Replacements in a minibinder against a class I SAM-dependent methyltransferase

The target is a class I SAM-dependent methyltransferase from Alphaproteobacteria.

Target sequence: MHPTNFTPALGWPQLTGAYDLAIRLLTREKTWRSALLDQLAPSGDDVILDVGCGTGTFALLVKEAVPNARVVGLDPDPAVLEIAAGKACQAGVEIEWRQAFAHEADRYGDPFTKVVSSLVFHQVPMEEKRRGIAAMVGAVRSGGEVHIADYARQRSRLMRALFGLVQRLDGFENTEPNARGAMEAILADLEPDSGRPRRVVRTPTGEISLFRLKVAPALQNRLAPPVTGGSREAS

Starting binder, 74 residues: MTAEEIARLIALLIRLMSFALDNADDDDESFIALAAAAVSELAEIFKEMRRSGRDPPGMFSYTRWRRLYEESQE

Folding the sequences together gives this model.
């Protein structure tokens, strides 16, 4: 085999740029990110956690829209956080970065007013989907909100076929439960109305759904460790 | 294929998929078949681009997640 499969005239940066653009177009990134920001509706009083923040694109959009909001980005990959920190520095904004998995989002005891995730859970095992979403709820203060934008139920044969690109690139095992409604089911189990997406964005790679969960004290009490030998089914 | 030719093919496939979204009956067998064929072609192109380099910045990757998770389970 030859050492490389690319043309010397076009190096990695040129291929990365074309690939990034194609992914943004195929996911309709501007559309779903704009819709997520509108749904999040950040204000200057907000303390916002971005779970699975990657290189910080959405966290930076929040700071751009509302400079006085406090934003924390969380991701398990230190390499992407280094890039995110560089981007925040160049933009002249302050964002706190944390290296952790989604399921560790509530370890810091922070009083976040809003917790958000985008395009994370379709790619992680079912256990991490459950633990990660539970941790997002645990990280938000009572009366706060959880927001998720992700591939979820694919409602037509056409959308199922288009979602096949995501599945072939990212694997079938973790993405198939999402296509069959795993996100809706996890959220509905926590709070029934939250299992219905607020908006569905149709894309060349399938449907991206936007969810919102308002966290009431009763929900947080159910997720807290038992204090006595009582049942967690006290509805 | 050169990178320029790959970029043109990707753009063409995106326009075809967008046409399928805007103009297809979601139950139309011809549009479903076209979508499946386009997905198959595009997946092979993107897999080849990934083999040529690292995952693009900002893109979530199950392979990266799994590596990090396994390292954390010591």

All structures and binding effects here come from computer prediction, not laboratory measurement.

Problem: Is A43L+Y62N predicted to improve the starting binder?

Solution: No, it makes it worse. Binder position 43, in helix 2, adds target L169 to its contact with R168. In helix 3, N62 still touches target Q123 but loses the tyrosine's backbone hydrogen bond to it and its contact with N174. The binder shifts, and either replacement could be responsible.

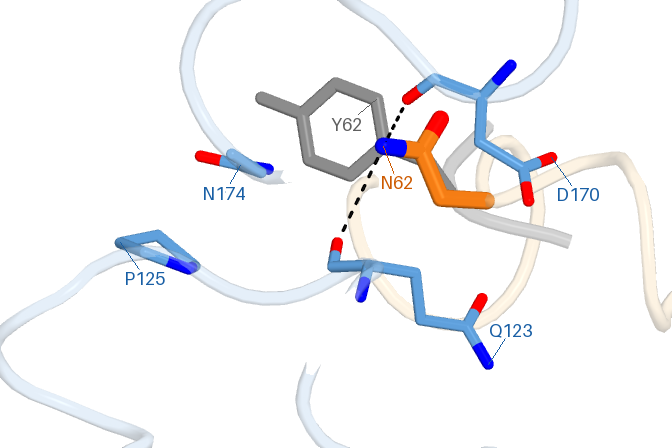
Y62N near target Q123, P125, D170 and N174, with the old side chain gray, the new one orange and target residues blue. Dashes in these pictures mark polar contacts in a single prediction; some don't hold up in repeat predictions, and the text doesn't count them.

Problem: How does L21N+Y69E compare with the running best in predicted affinity?

Solution: It matches it closely. In helix 1, binder L21 lies against target M159, L162, T203 and P204, whereas the polar asparagine reaches only R202. Binder position 69 keeps touching target F101. The binder settles differently, and new contacts from its I10 and L13 may offset the losses.

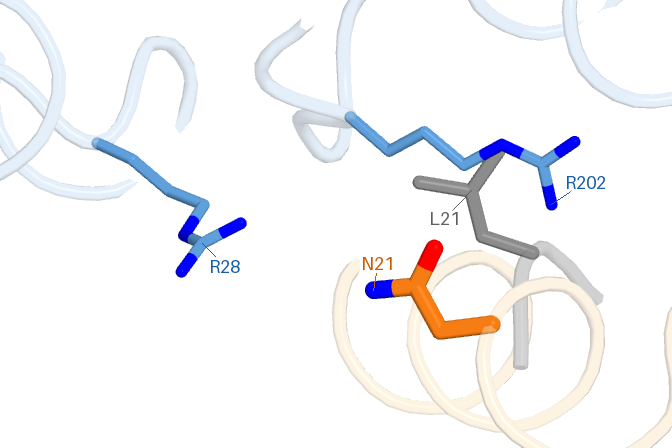
L21N near target R28 and R202, with the old binder laid onto the new pose.

Problem: Does E44K make the modelled association less stable?

Solution: No, it becomes more stable, and this mutant is now the running best. Binder E44, in helix 2, forms a salt bridge with target R168, while the lysine has no lasting partner. The bridge is evidently dispensable, but the contacts do not explain the gain.

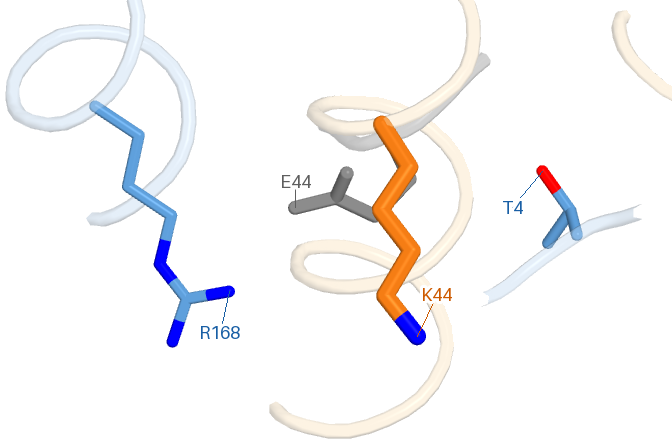
E44K with target T4 and R168.

Problem: How does M59V+F60L stack up against the running best on predicted binding?

Solution: Roughly level, so it is not kept. Both binder loop residues change partners: position 59 moves from target Y19 to T27, L119 and Y151, and position 60 from target Q123 to I23 and L169. The loop seems able to place hydrophobic side chains in more than one way.

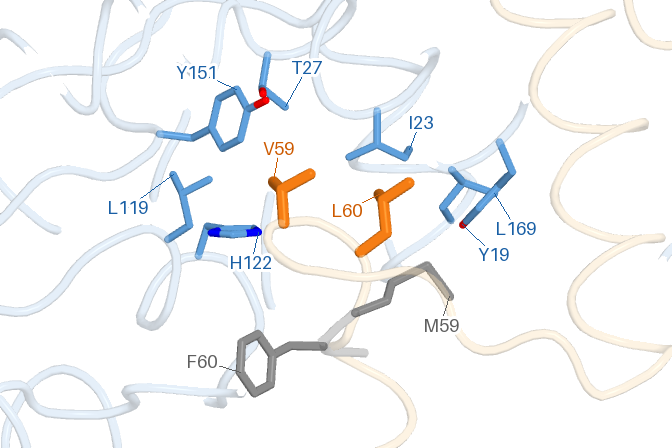
M59V+F60L among target Y19, I23, T27, L119, H122, Y151 and L169, with the old binder laid onto the new pose.

Problem: Where does Y69F rank against the running best in predicted binding?

Solution: Level with it, and the tyrosine stays. Either ring, in binder helix 3, rests against target F101 and H103, so the hydroxyl appears to add little.

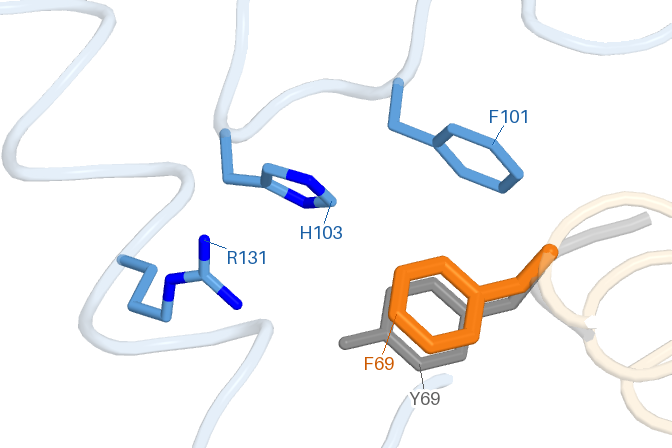
Y69F with target F101, H103 and R131.

Problem: Is D27S+I32L+L68M predicted to make a better binder?

Solution: No, a worse one. Binder loop position 27 loses a faint contact with target R157, while L32 keeps the isoleucine's partners, target R157 and L158. In helix 3, M68 retains target D77 but loses P76 and F101. Binder D26 also loses its backbone hydrogen bond with target L158. Either loss could matter.

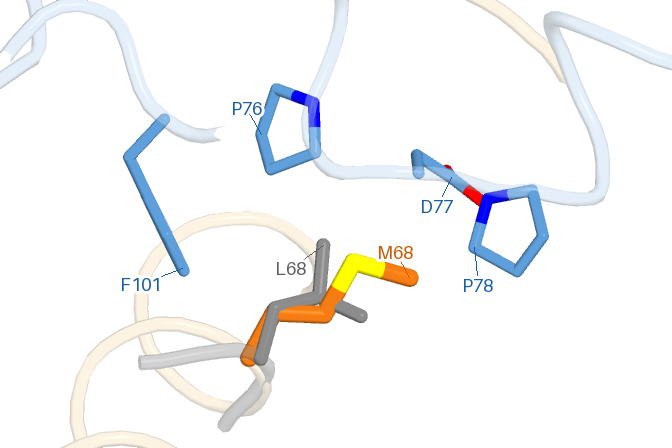
L68M with target P76, D77, P78 and F101.

Problem: How does the expected affinity of I32W+S40E+R50V compare with the running best?

Solution: It falls far short, and no reliable bound arrangement emerges. All three replacements are in binder helix 2. Beforehand, I32 sits against target R157 and L158, S40 hydrogen-bonds to target R168, and R50 to the backbone of target L169. Tryptophan may be too bulky, and valine cannot make that side-chain bond, but the cause remains uncertain.

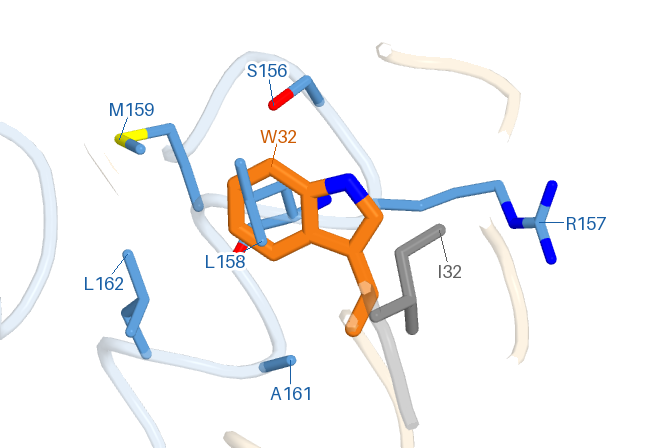
I32W laid onto the earlier design's pose, beside target S156, R157, L158, M159, A161 and L162.

Problem: Does A43I+F60S make the modelled association less stable?

Solution: Yes, much less stable. Binder I43 adds target L165 to the alanine's contact with R168, while binder K47 loses touch with that arginine. In the loop, serine gives up the contact F60 makes with target Q123. Both mutants that enlarge A43 fare badly, which suggests crowding, though each carries a second replacement.

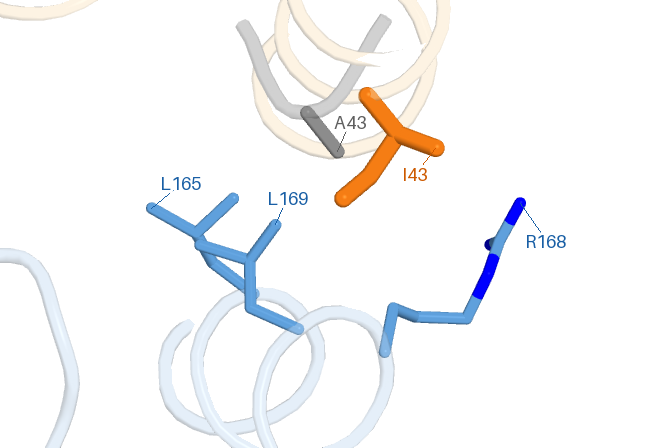
A43I with target L165, R168 and L169.

Problem: How does S40A+Y62G stack up against the running best on predicted binding?

Solution: Behind it. Binder A40 cannot keep the serine's hydrogen bond to target R168. Glycine at 62 forms a backbone hydrogen bond to target D170, but the ring's contacts with target P125 and N174 vanish. The binder shifts, as it does with the mutant containing Y62N, so the ring may help to seat it.

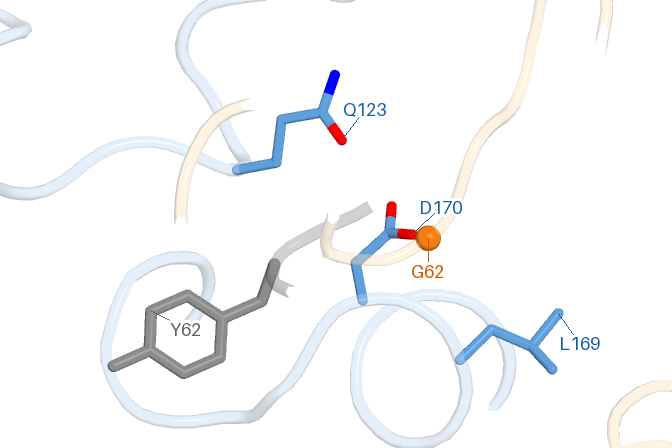
Y62G near target Q123, L169 and D170, with the old binder laid onto the new pose.

Problem: Where does R54I+Y69F rank against the running best in predicted binding?

Solution: Above it, and both replacements are carried forward. Binder loop residue R54 has no consistent partner, whereas isoleucine lies against target W12, a good hydrophobic match. Binder F69 keeps target F101 but loses H103. Since Y69F alone makes no difference, R54I probably supplies the gain.

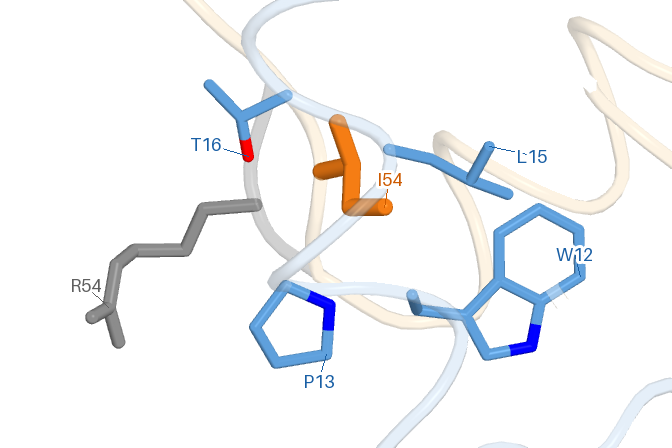
R54I near target W12, P13, L15 and T16, with the old binder laid onto the new pose.

Problem: Is A7I+S18W predicted to make a better binder?

Solution: Yes, and it becomes the running best. In binder helix 1, A7 only grazes target L15, and S18 target P204. Isoleucine now reaches target Q14, L15 and A18, and tryptophan rests against target R28 and P204. Both seem to fill unused space, though their shares cannot be separated.

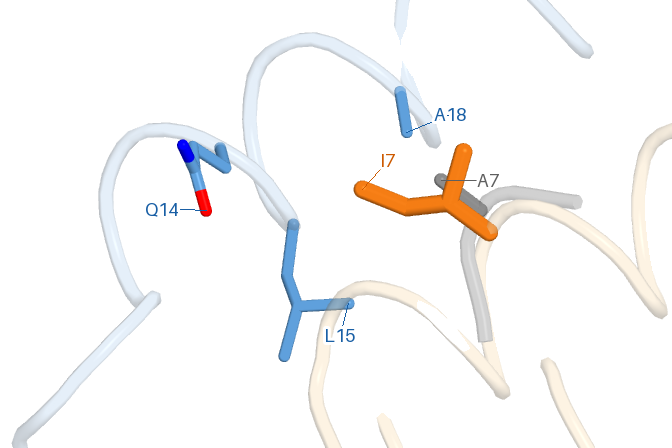
A7I with target Q14, L15 and A18.

Problem: How does F31A+S40A compare with the running best in predicted affinity?

Solution: It is about equal and is not kept. In binder helix 2, position 31 just brushes target L158 before and after, as position 40 does target R168. S40 already lacks its earlier hydrogen bond, so there seems little to lose.

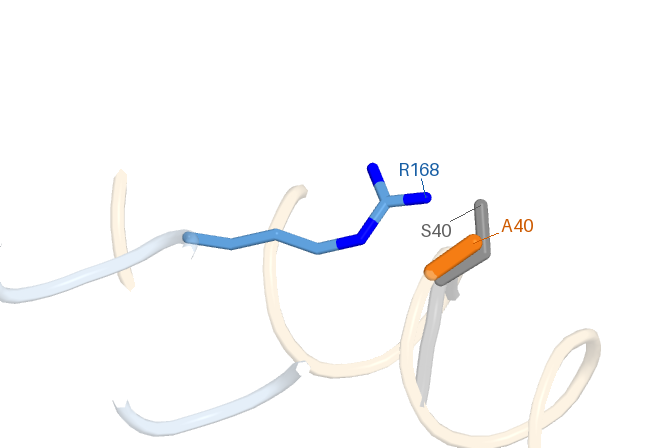
S40A with target R168.

Problem: Does I14T+F31A+F46L make the modelled association less stable?

Solution: No, stability rises, and this mutant becomes the running best. Binder T14 keeps target L26 but loses A22, and position 31 stays marginal. In helix 2, binder L46 retains target Y19 and L169 while giving up A22, L26 and L165. Meanwhile binder M17 gains target L165, and binder W18 hydrogen-bonds to the backbone of target L25. Smaller side chains may let neighbours settle better, but no single replacement can be credited.

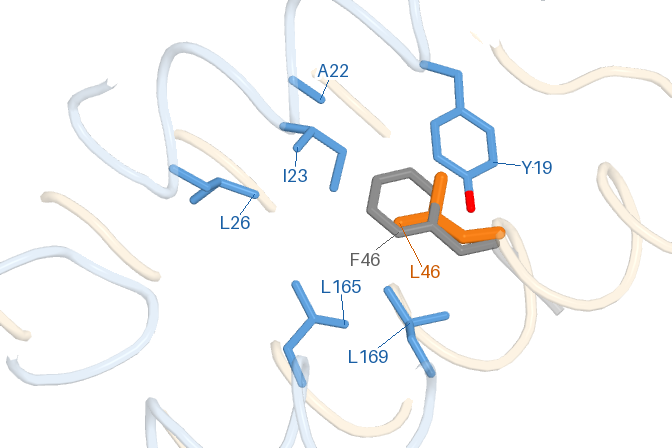
F46L with target Y19, A22, I23, L26, L165 and L169.

Problem: How does A20W stack up against the running best on predicted binding?

Solution: Roughly level, so alanine stays. Despite its size, tryptophan in binder helix 1 makes only the same glancing contact with target L158, suggesting that it points mostly away. Binder D26 loses a hydrogen bond to target S156 without evident cost.

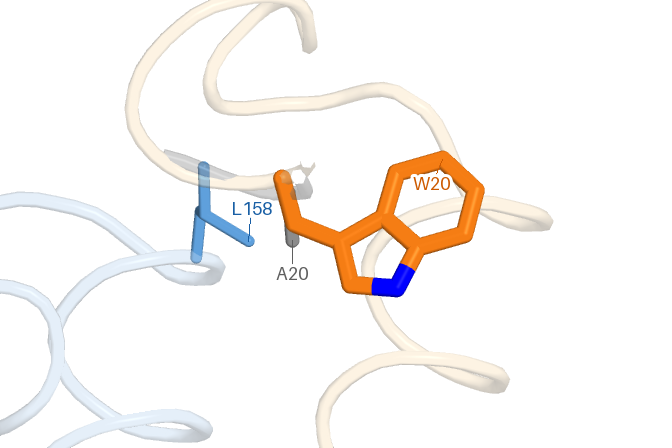
A20W with target L158.

Problem: Where does A20D+I32Y+P56I rank against the running best in predicted binding?

Solution: Far below it. Binder D20 loses the faint contact with target L158, Y32 trades target L158 for A161, and loop residue I56 trades target D20 for T16. The binder shifts, taking its A3 and I7 off target L15. Both mutants with an aromatic at 32 do very poorly, hinting at limited room, though neither isolates that change.

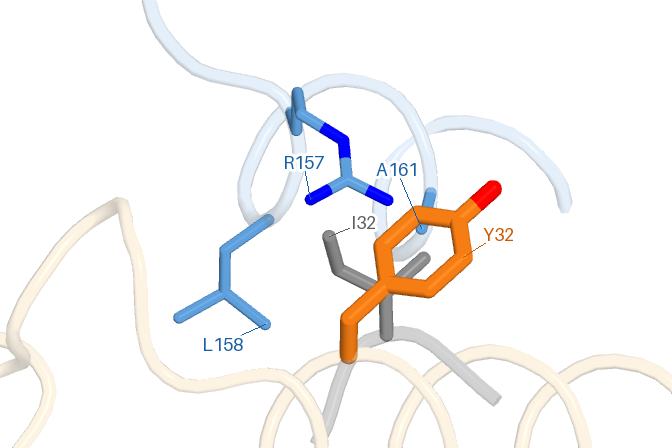
I32Y with target R157, L158 and A161.

Problem: Is L42Q+R64L predicted to make a better binder?

Solution: No, a worse one. In helix 2, binder Q42 keeps target L165 and adds L26, placing a polar amide between leucines. In helix 3, binder L64 still touches target D77 but cannot form the arginine's salt bridge. Either mismatch could explain the decline.

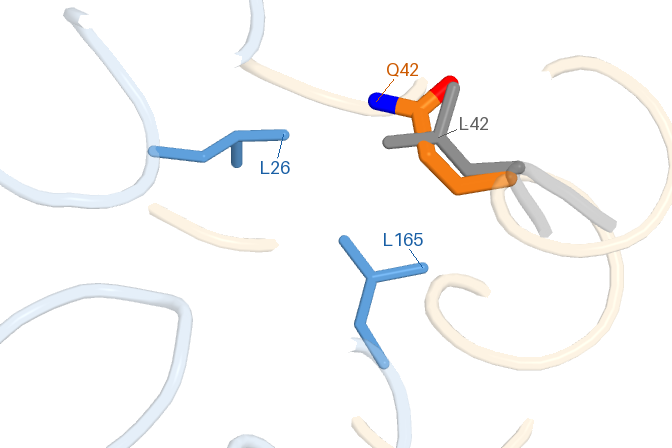
L42Q with target L26 and L165.

The best design overall carries A7I+I14T+S18W+F31A+E44K+F46L+R54I+Y69F. It is predicted to bind far better than the start, with a confidently modelled interface.

Final binder: MTAEEIIRLIALLTRLMWFALDNADDDDESAIALAAAAVSELAKILKEMRRSGIDPPGMFSYTRWRRLFEESQE

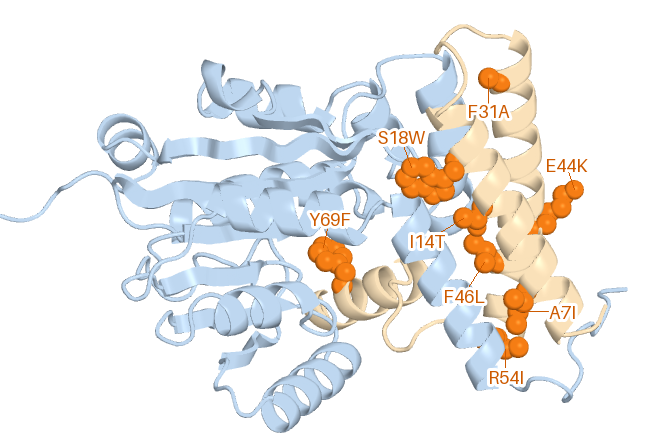
The whole final complex, with the target pale blue, the binder pale orange and side chains that differ from the start as orange spheres.

The predictions favor a largely hydrophobic binding face. Binder I7 and I54 cover the target patch around W12 and L15, while W18 lies against target R28 and P204. Binder M17, L21, V39 and L42 meet the target surface around L162 and L165, and a moderately sized leucine at 46 suffices for target Y19 and L169. In helix 3, binder Y62 and W65 meet target P125, and W65 and an aromatic at 69 meet target F101.

The favored designs also keep polar partners: binder D26 with target R202, binder E29 with target R157, binder R64 with target D77, and binder R50 with the backbone of target L169. Position 44 does better with lysine than glutamate, while positions 20, 31 and 40 appear tolerant.

The predictions argue against aromatics at binder position 32, enlarging A43, stripping F60 or Y62 down to a small or polar residue, and putting a polar group at 42 or removing the charge at 64. These cautions come from combined replacements, so each remains an inference.